Scientist: The target is a MoaD/ThiS family protein from Alphaproteobacteria: MPEQAVAPHPNPLPMLERGTGKGNGSPMAHVTLIGNLRQFTGGVTELDIEAANVRQLFVRLGEKHPALAPHLEKGLAVAIDGQIYQDALLQQIGSDSEVHILPQIAGG

The starting nanobody is: QVQLQESGGGLVQAGGSLRLSCVASGRLDIDTLMVWFRQAPGKERKFVAAIQRTSTVYAESVKGRFTISRDNAKNTVHLQMNSLKPEDTAVYYCHSVNSRRSEEYWGKGTQVTVSS

Backbone model:
């Protein structure tokens, strides 16, 4: 069985197993909060968060910084390793991925 | 150490166009996220558009009117602003972020004024 997430399966992709299921082997995302998002963390802009996908990342960020949680729940765009995603909560995060969380783009 | 310098701002009538440029004086990683923000008088600095490699995203208020692009050979990011409105009046800031290198830079900003 190929280790890649069944490459011929176009959509939906199989849930990638993280190897442990306990979080100890979860990918470590290197997260940067862009723009005025830092006002919701008391000025912290860079974090390391264990997360396998965007949904898990947002949940864990909101747990660590509750003032950020309502903004994450509105759906922020994320840049992951050179690609920008909107409304992609299941987008997977790789080991040592660089993740930029962009301020709210809705409204205007 | 990188310095970002914006240019291309000015006074323009509503419906007009401007092209902003942001030139980096030093080397930027091709994976560096490049962002335009703007700040109207008395308002918070607001997101306008971002580009990483060739992937782009826009604030809803500018989608379809503004285009962000990047010339990696020249270390330059552009913001083409078409169909300008008075509410686009602001200082526009170029911003670069690379969290893998813990690098973040801001430009000094360029004024855009759209008169009706």
């Amino acid at each position: 069985m190929p280790e890649q997430a069944v490459a011929p399966h176009p959509n939906p992709l199989p849930m990638l197993e993280r190897g442990t299921g306990k979080g100890n082997g979860s990918p470590m995302a290197h997260v940067t909060l862009i723009g005025n998002l830092r006002q919701f963390t008391g000025g912290v802009t860079e974090l390391d968060i264990e997360a396998a996908n965007v949904r898990q990342l947002f949940v864990r960020l909101g747990e660590k910084h509750p003032a950020l949680a309502p903004h994450l729940e509105k759906g922020l765009a994320v840049a992951i390793d050179g690609q920008i995603y909107q409304d992609a909560l299941l987008q997977q995060i790789g080991s040592d991925s660089e993740v930029h969380i962009l301020p709210q783009i809705a409204g205007g | 150490q990188v310095q970002l310098q914006e240019s291309g701002g000015g006074l323009v009538q509503a419906g007009g166009s401007l092209r902003l440029s942001c030139v980096a004086s030093g080397r930027l990683d091709i994976d560096t996220l490049m962002v335009w923000f703007r700040q109207a008088p008395g308002k918070e600095r607001k997101f306008v558009a971002a580009i990483q490699r060739t992937s782009t995203v826009y604030a809803e208020s500018v989608k379809g009117r503004f285009t962000i692009s990047r010339d990696n050979a020249k270390n330059t990011v552009h913001l083409q602003m078409n169909s300008l409105k008075p509410e686009d009046t602001a200082v526009y800031y170029c911003h670069s972020v690379n969290s893998r290198r813990s690098e973040e830079y801001w430009g000094k900003g360029t004024q855009v004024t759209v008169s009706s």

Colleague: All structures and binding effects here are model predictions, not experimental measurements.

Scientist: Numbering straight along each chain, the binder's S102, in CDR3, hydrogen-bonds to target E46. Would S102R disrupt binding?

Colleague: No, it is predicted to enhance binding, and the mutant becomes the running best. R102 only grazes E46. A positive charge near that acid may help, but so faint a contact doesn't settle the reason.

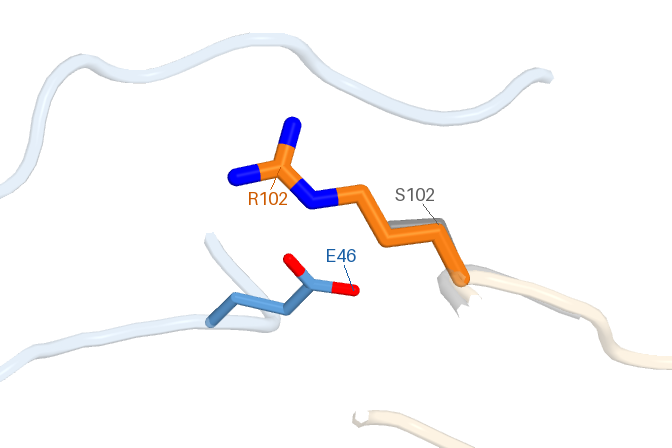
S102R beside target E46, with the old side chain in gray, the new one in orange and target residues in blue. These views use one predicted model apiece and draw its polar contacts as dashes; the text follows the consensus of the predictions, so the two can differ.

Scientist: S55, in CDR2, lies against target Q83 and I84, hydrogen-bonding to Q83 and to the I84 backbone. Does S55L disrupt the association?

Colleague: Yes, severely, in the prediction, so S55 stays. The model cannot place this mutant reliably. Leucine adds bulk and has no hydroxyl for those bonds, and either could matter.

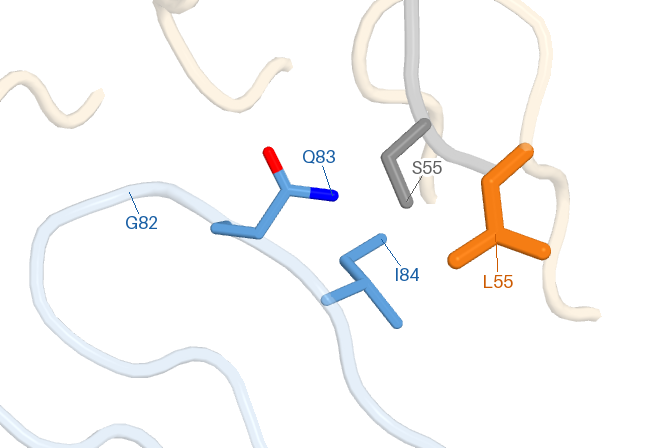
S55L with target G82, Q83 and I84.

Scientist: Does S55N, a polar replacement for that serine facing target Q83 and I84, weaken the hold?

Colleague: Yes, the predicted hold is far weaker, again with no dependable pose. Asparagine can form hydrogen bonds, so polarity alone seems insufficient. Serine's short reach may be what fits.

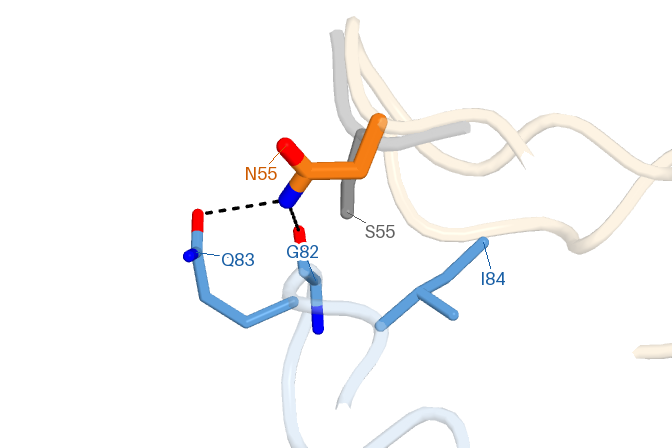
S55N with target G82, Q83 and I84.

Scientist: S55Y keeps a hydroxyl where serine bonds to target Q83 and I84. Would it disrupt binding?

Colleague: Yes, predicted binding suffers badly, and the placement is uncertain. Tyrosine carries its hydroxyl beyond a large ring, probably too far out to stand in for serine's.

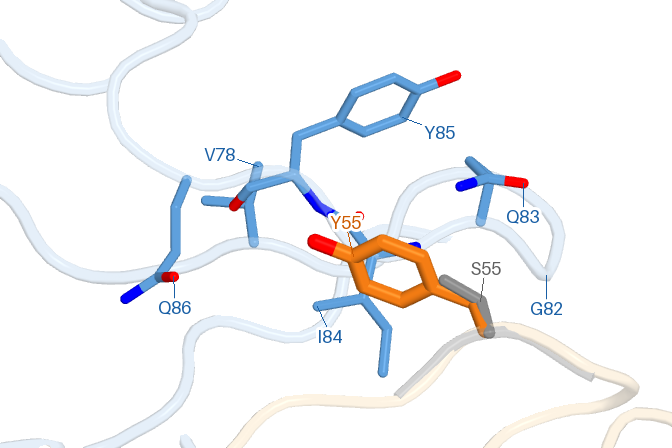
S55Y laid onto the earlier design's pose, near target Q83, I84 and Y85.

Scientist: Also in CDR2, V57 rests against target I84 and Q86, while A59 has no steady contact. Does V57L/A59L disrupt the association?

Colleague: No, the model favors it, and both mutations enter the running best. L57 reaches target A77, L102 and I105 as well as I84 and Q86, and L59 meets I105. The pose shifts: binder R100 gains a hydrogen bond to the target's D96 backbone, and binder F37 leaves target P103. Fuller coverage of a largely hydrophobic patch is a plausible reason, though neither leucine can be credited alone.

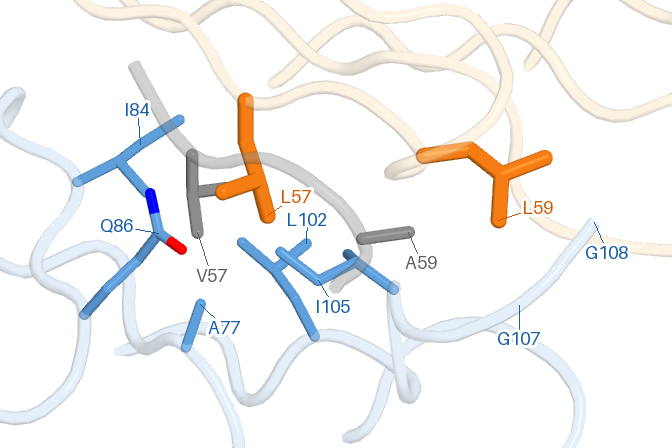
V57L/A59L with target A77, I84, Q86, L102 and I105.

Scientist: L57 now spans target A77, I84, Q86, L102 and I105. Does L57V, with L59 kept, loosen the hold?

Colleague: Yes, the computed hold drops sharply, so L57 stays. The pose moves and valine retains only I84. In this background, leucine's extra reach appears to matter.

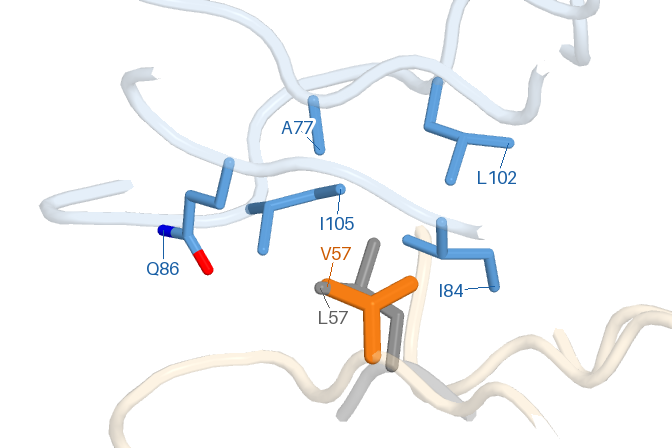
L57V with target A77, I84, Q86, L102 and I105.

Scientist: Q52, in CDR2, touches target G82 and hydrogen-bonds to its backbone. Would Q52L disrupt binding?

Colleague: No, predicted binding looks undisturbed, and without a gain Q52 stays. Leucine gives up the hydrogen bond but contacts G82 and I84. Either the bond is worth little or the added nonpolar contact compensates.

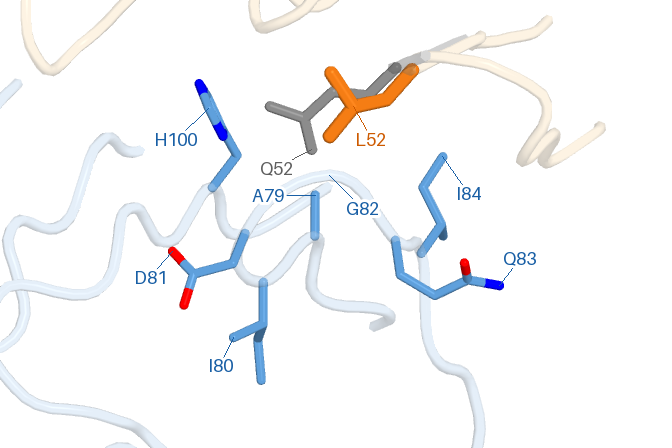
Q52L with target G82, Q83 and I84.

Scientist: In the running best, R102 leans on target E46 and forms a salt bridge with it. Does R102V disrupt the association?

Colleague: Yes, the modelled association is weaker, and R102 stays. Valine hardly reaches E46, and a short hydrocarbon offers a carboxylate neither charge nor a hydrogen bond, which probably explains the loss.

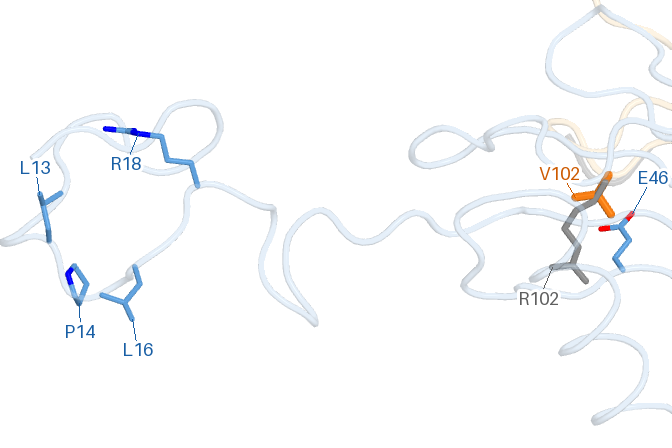
R102V with target E46 and R18.

Scientist: H95, at the base of CDR3, just brushes target R38. Does H95W reduce the hold?

Colleague: Yes, the predicted hold is greatly reduced, so H95 is kept. Tryptophan does make contact with target I34, which leaves the loss unexplained by contacts. Its larger ring may crowd the neighborhood.

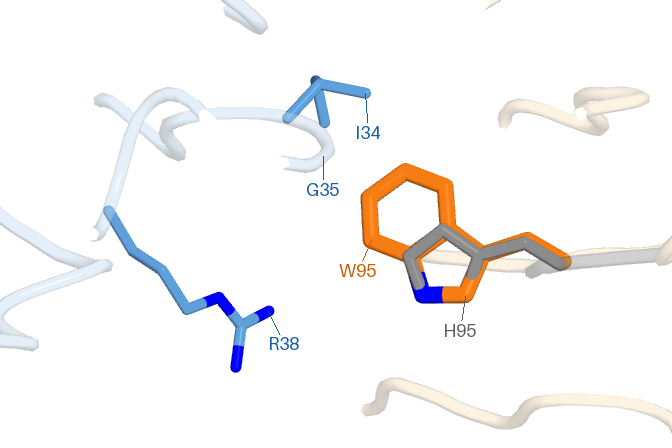
H95W with target I34, G35 and R38.

Scientist: R102S restores the original serine in place of the arginine salt-bridged to target E46. Would that disrupt binding?

Colleague: No, predicted binding is about the same, and the running best stands. Serine hydrogen-bonds to E46. Elsewhere, binder E60 gains contact with target I105, and the backbone of binder R100 bonds to target E98. Arginine's earlier advantage doesn't recur with the two leucines present, so either polar link to E46 may suffice.

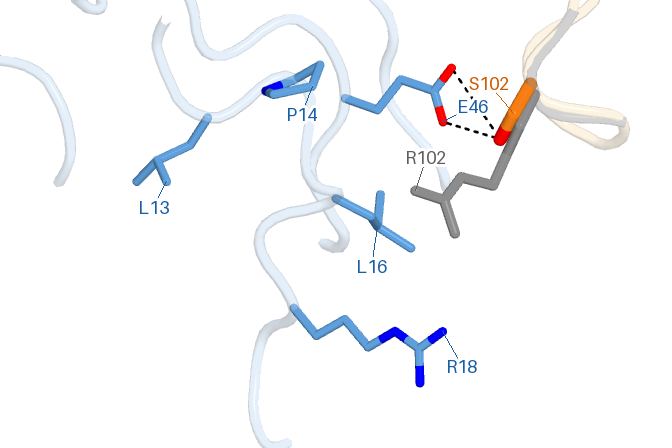
R102S with target E46 and R18.

Scientist: Q52N shortens the glutamine that bonds to the target's G82 backbone. Does it disrupt the association?

Colleague: Yes, the model shows a large loss, and Q52 remains. Yet asparagine keeps the hydrogen bond and touches both G82 and I84, so the contacts offer no explanation. Since leucine is tolerated, that bond seems a poor guide to what works here.

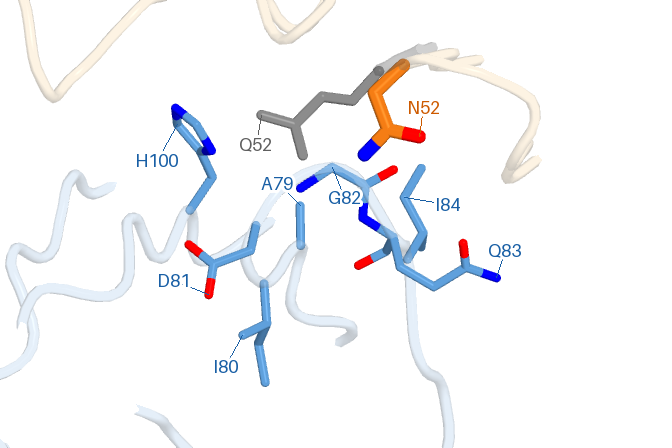
Q52N with target G82, Q83 and I84.

Scientist: In CDR2, R53 sits against target G82, and Y58 skims target I105. Does R53Y/Y58D weaken the hold?

Colleague: Yes, the expected hold is far weaker, and neither mutation is kept. No trustworthy pose emerges. The pair removes a positive charge near target D81, adds a negative one, and takes away a ring that may support the binder's own fold. Their effects can't be separated.

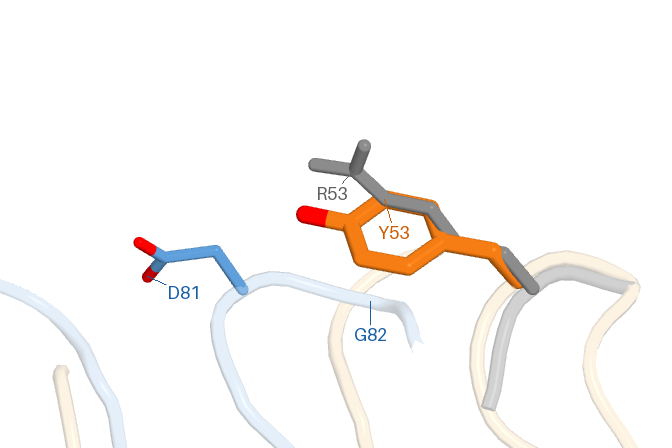
R53Y, from the R53Y/Y58D mutant laid onto the earlier design's pose, with target D81 and G82.

Scientist: L33, in CDR1, nestles against target I34 and H100. Would L33Y disrupt binding?

Colleague: Yes, predicted binding falls steeply, so L33 stays. The model finds no convincing arrangement for the complex. A rigid ring with a polar tip may be too much for a space that suits leucine.

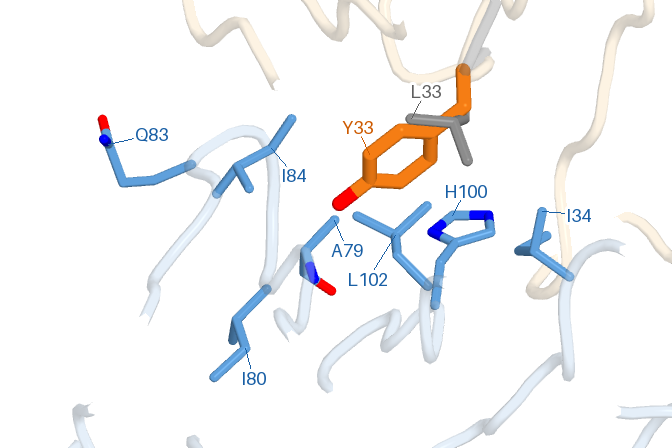
L33Y laid onto the earlier design's pose, with target I34, A79, H100 and L102.

Scientist: D31, also in CDR1, lies close to target E98, another negative charge. Does D31T disrupt the association?

Colleague: No, association is predicted to improve, and T31 joins the running best. Threonine has only a glancing contact with E98, so the benefit probably comes from removing repulsion. Binder Q52 also loses its hydrogen bond to target G82, another sign that this bond is dispensable.

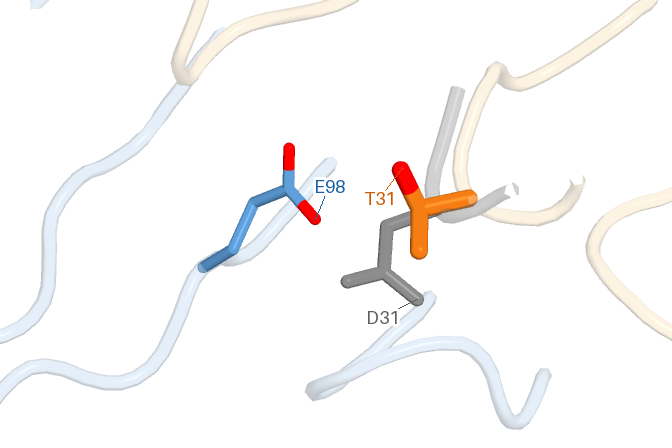
D31T with target E98.

Scientist: T56, in CDR2, makes only slight contact with target I84. Does T56Y reduce the hold?

Colleague: No, the modelled hold is essentially unaffected, and T56 stays. Tyrosine's contact with I84 is just as slight. The position seems peripheral enough to accept a ring without profiting from it.

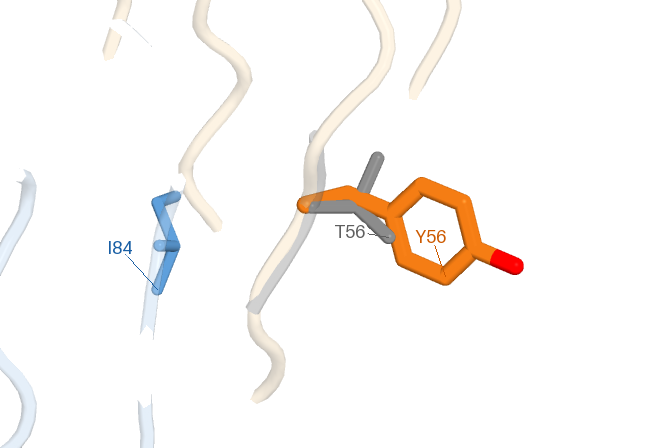
T56Y with target I84.

Scientist: S55 still hydrogen-bonds to target Q83 and the I84 backbone. Would S55R disrupt binding?

Colleague: Yes, heavily, according to the prediction, and serine is retained. Arginine touches I84 but makes neither hydrogen bond, and binder Q52 picks up contact with I84 too. Every replacement so far is larger than serine, which suggests a need for a small, closely placed hydroxyl.

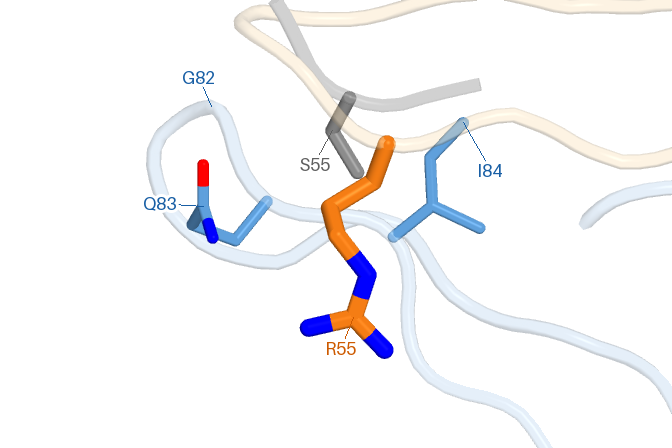
S55R with target G82, Q83 and I84.

Scientist: With T31 in place, L57 still covers target A77, I84, Q86, L102 and I105. Does L57V disrupt the association in this background?

Colleague: No, the computed association is about the same, and the running best keeps L57. Valine holds on to both I84 and Q86, whereas in the earlier L57V mutant the pose shifts and Q86 is lost. The two mutants differ only at position 31, so leucine's advantage may depend on context, or may reflect variability in the predictions.

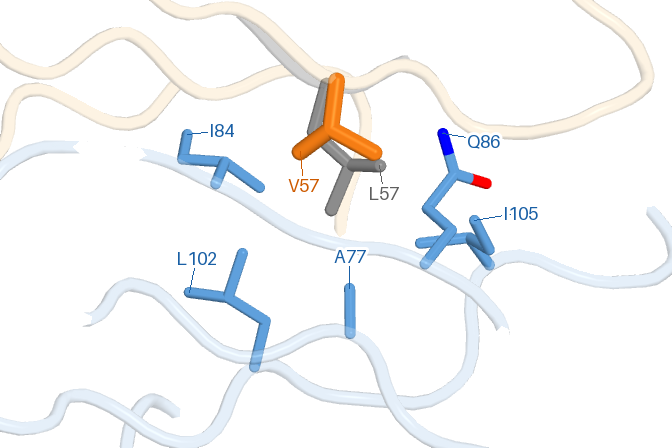
L57V in the T31 background, with target A77, I84, Q86, L102 and I105.

Scientist: R102 keeps its salt bridge to target E46. Does R102Y loosen the hold?

Colleague: Yes, the predicted hold is reduced, so R102 stays. Tyrosine lies against E46 without bonding to it, although binder Q52 regains its bond to target G82. Taken with valine and serine, this suggests that E46 wants a polar interaction and that mere contact isn't enough.

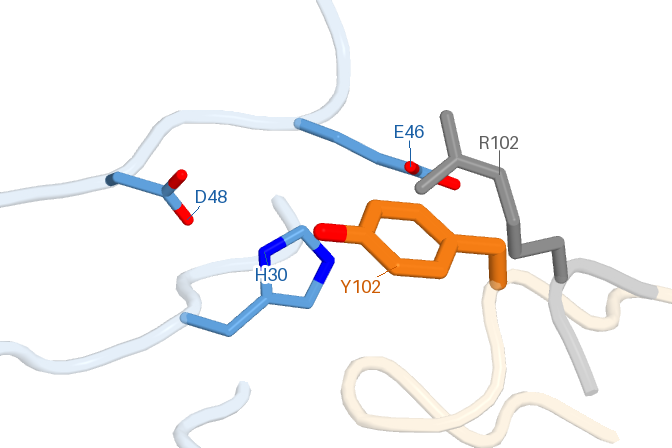
R102Y with target H30, E46 and D48.

Scientist: S99, in CDR3, hydrogen-bonds to target T32 and H100, rests against target E98, and bonds to E98 through its own backbone. Would S99D disrupt binding?

Colleague: Yes, predicted binding is badly disrupted, and S99 stays. There is no reliable pose to inspect. Aspartate cannot donate a hydrogen bond as serine's hydroxyl does, and it would put a negative charge beside E98, the kind of pairing that D31T removes.

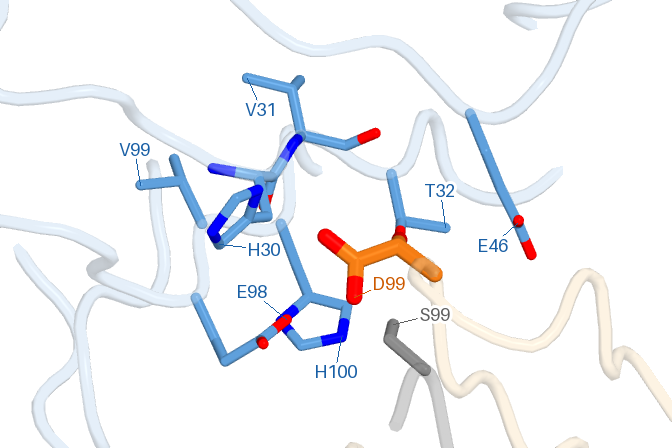
S99D with target T32, E98 and H100.

Scientist: Which design is best overall?

Colleague: The one carrying D31T/V57L/A59L/S102R. Its predicted binding is far better than that of the starting nanobody, and the model is confident about its interface.

Its sequence is: QVQLQESGGGLVQAGGSLRLSCVASGRLDITTLMVWFRQAPGKERKFVAAIQRTSTLYLESVKGRFTISRDNAKNTVHLQMNSLKPEDTAVYYCHSVNSRRREEYWGKGTQVTVSS

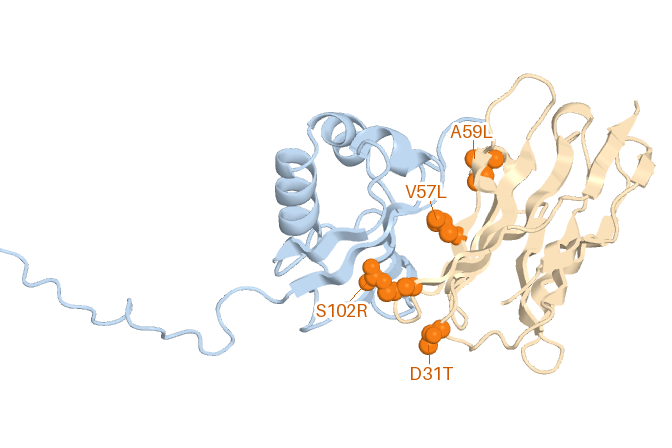
The whole final complex, with the target in pale blue, the binder in pale orange and side chains that differ from the start as orange spheres.

Scientist: What does this target want from a binder?

Colleague: The predictions favor two small hydroxyl side chains: binder S55 against target Q83 and I84, and binder S99 against target T32, E98 and H100. No replacement tried at either is tolerated.

They also favor well-fitted hydrophobic contacts. Binder L33 and V97 meet target I34, and binder F47, L57 and L59 cover the patch around target L102, P103 and I105. The leucines at 57 and 59 help as a pair, though valine at 57 does about as well once T31 is present.

Near the target's acids, neutral polar or positive side chains are preferred: threonine at binder position 31, and arginine or serine at 102. Binder R100 pairs with target D81, and binder E104 with target R38, though no mutant tests those salt bridges. Binder position 52 accepts glutamine or leucine, and 56 accepts threonine or tyrosine.

In the binder, the predictions argue against acids at 31 or 99, larger side chains at 55, tyrosine at 33, tryptophan at 95, asparagine at 52, valine or tyrosine at 102, and the R53Y/Y58D combination.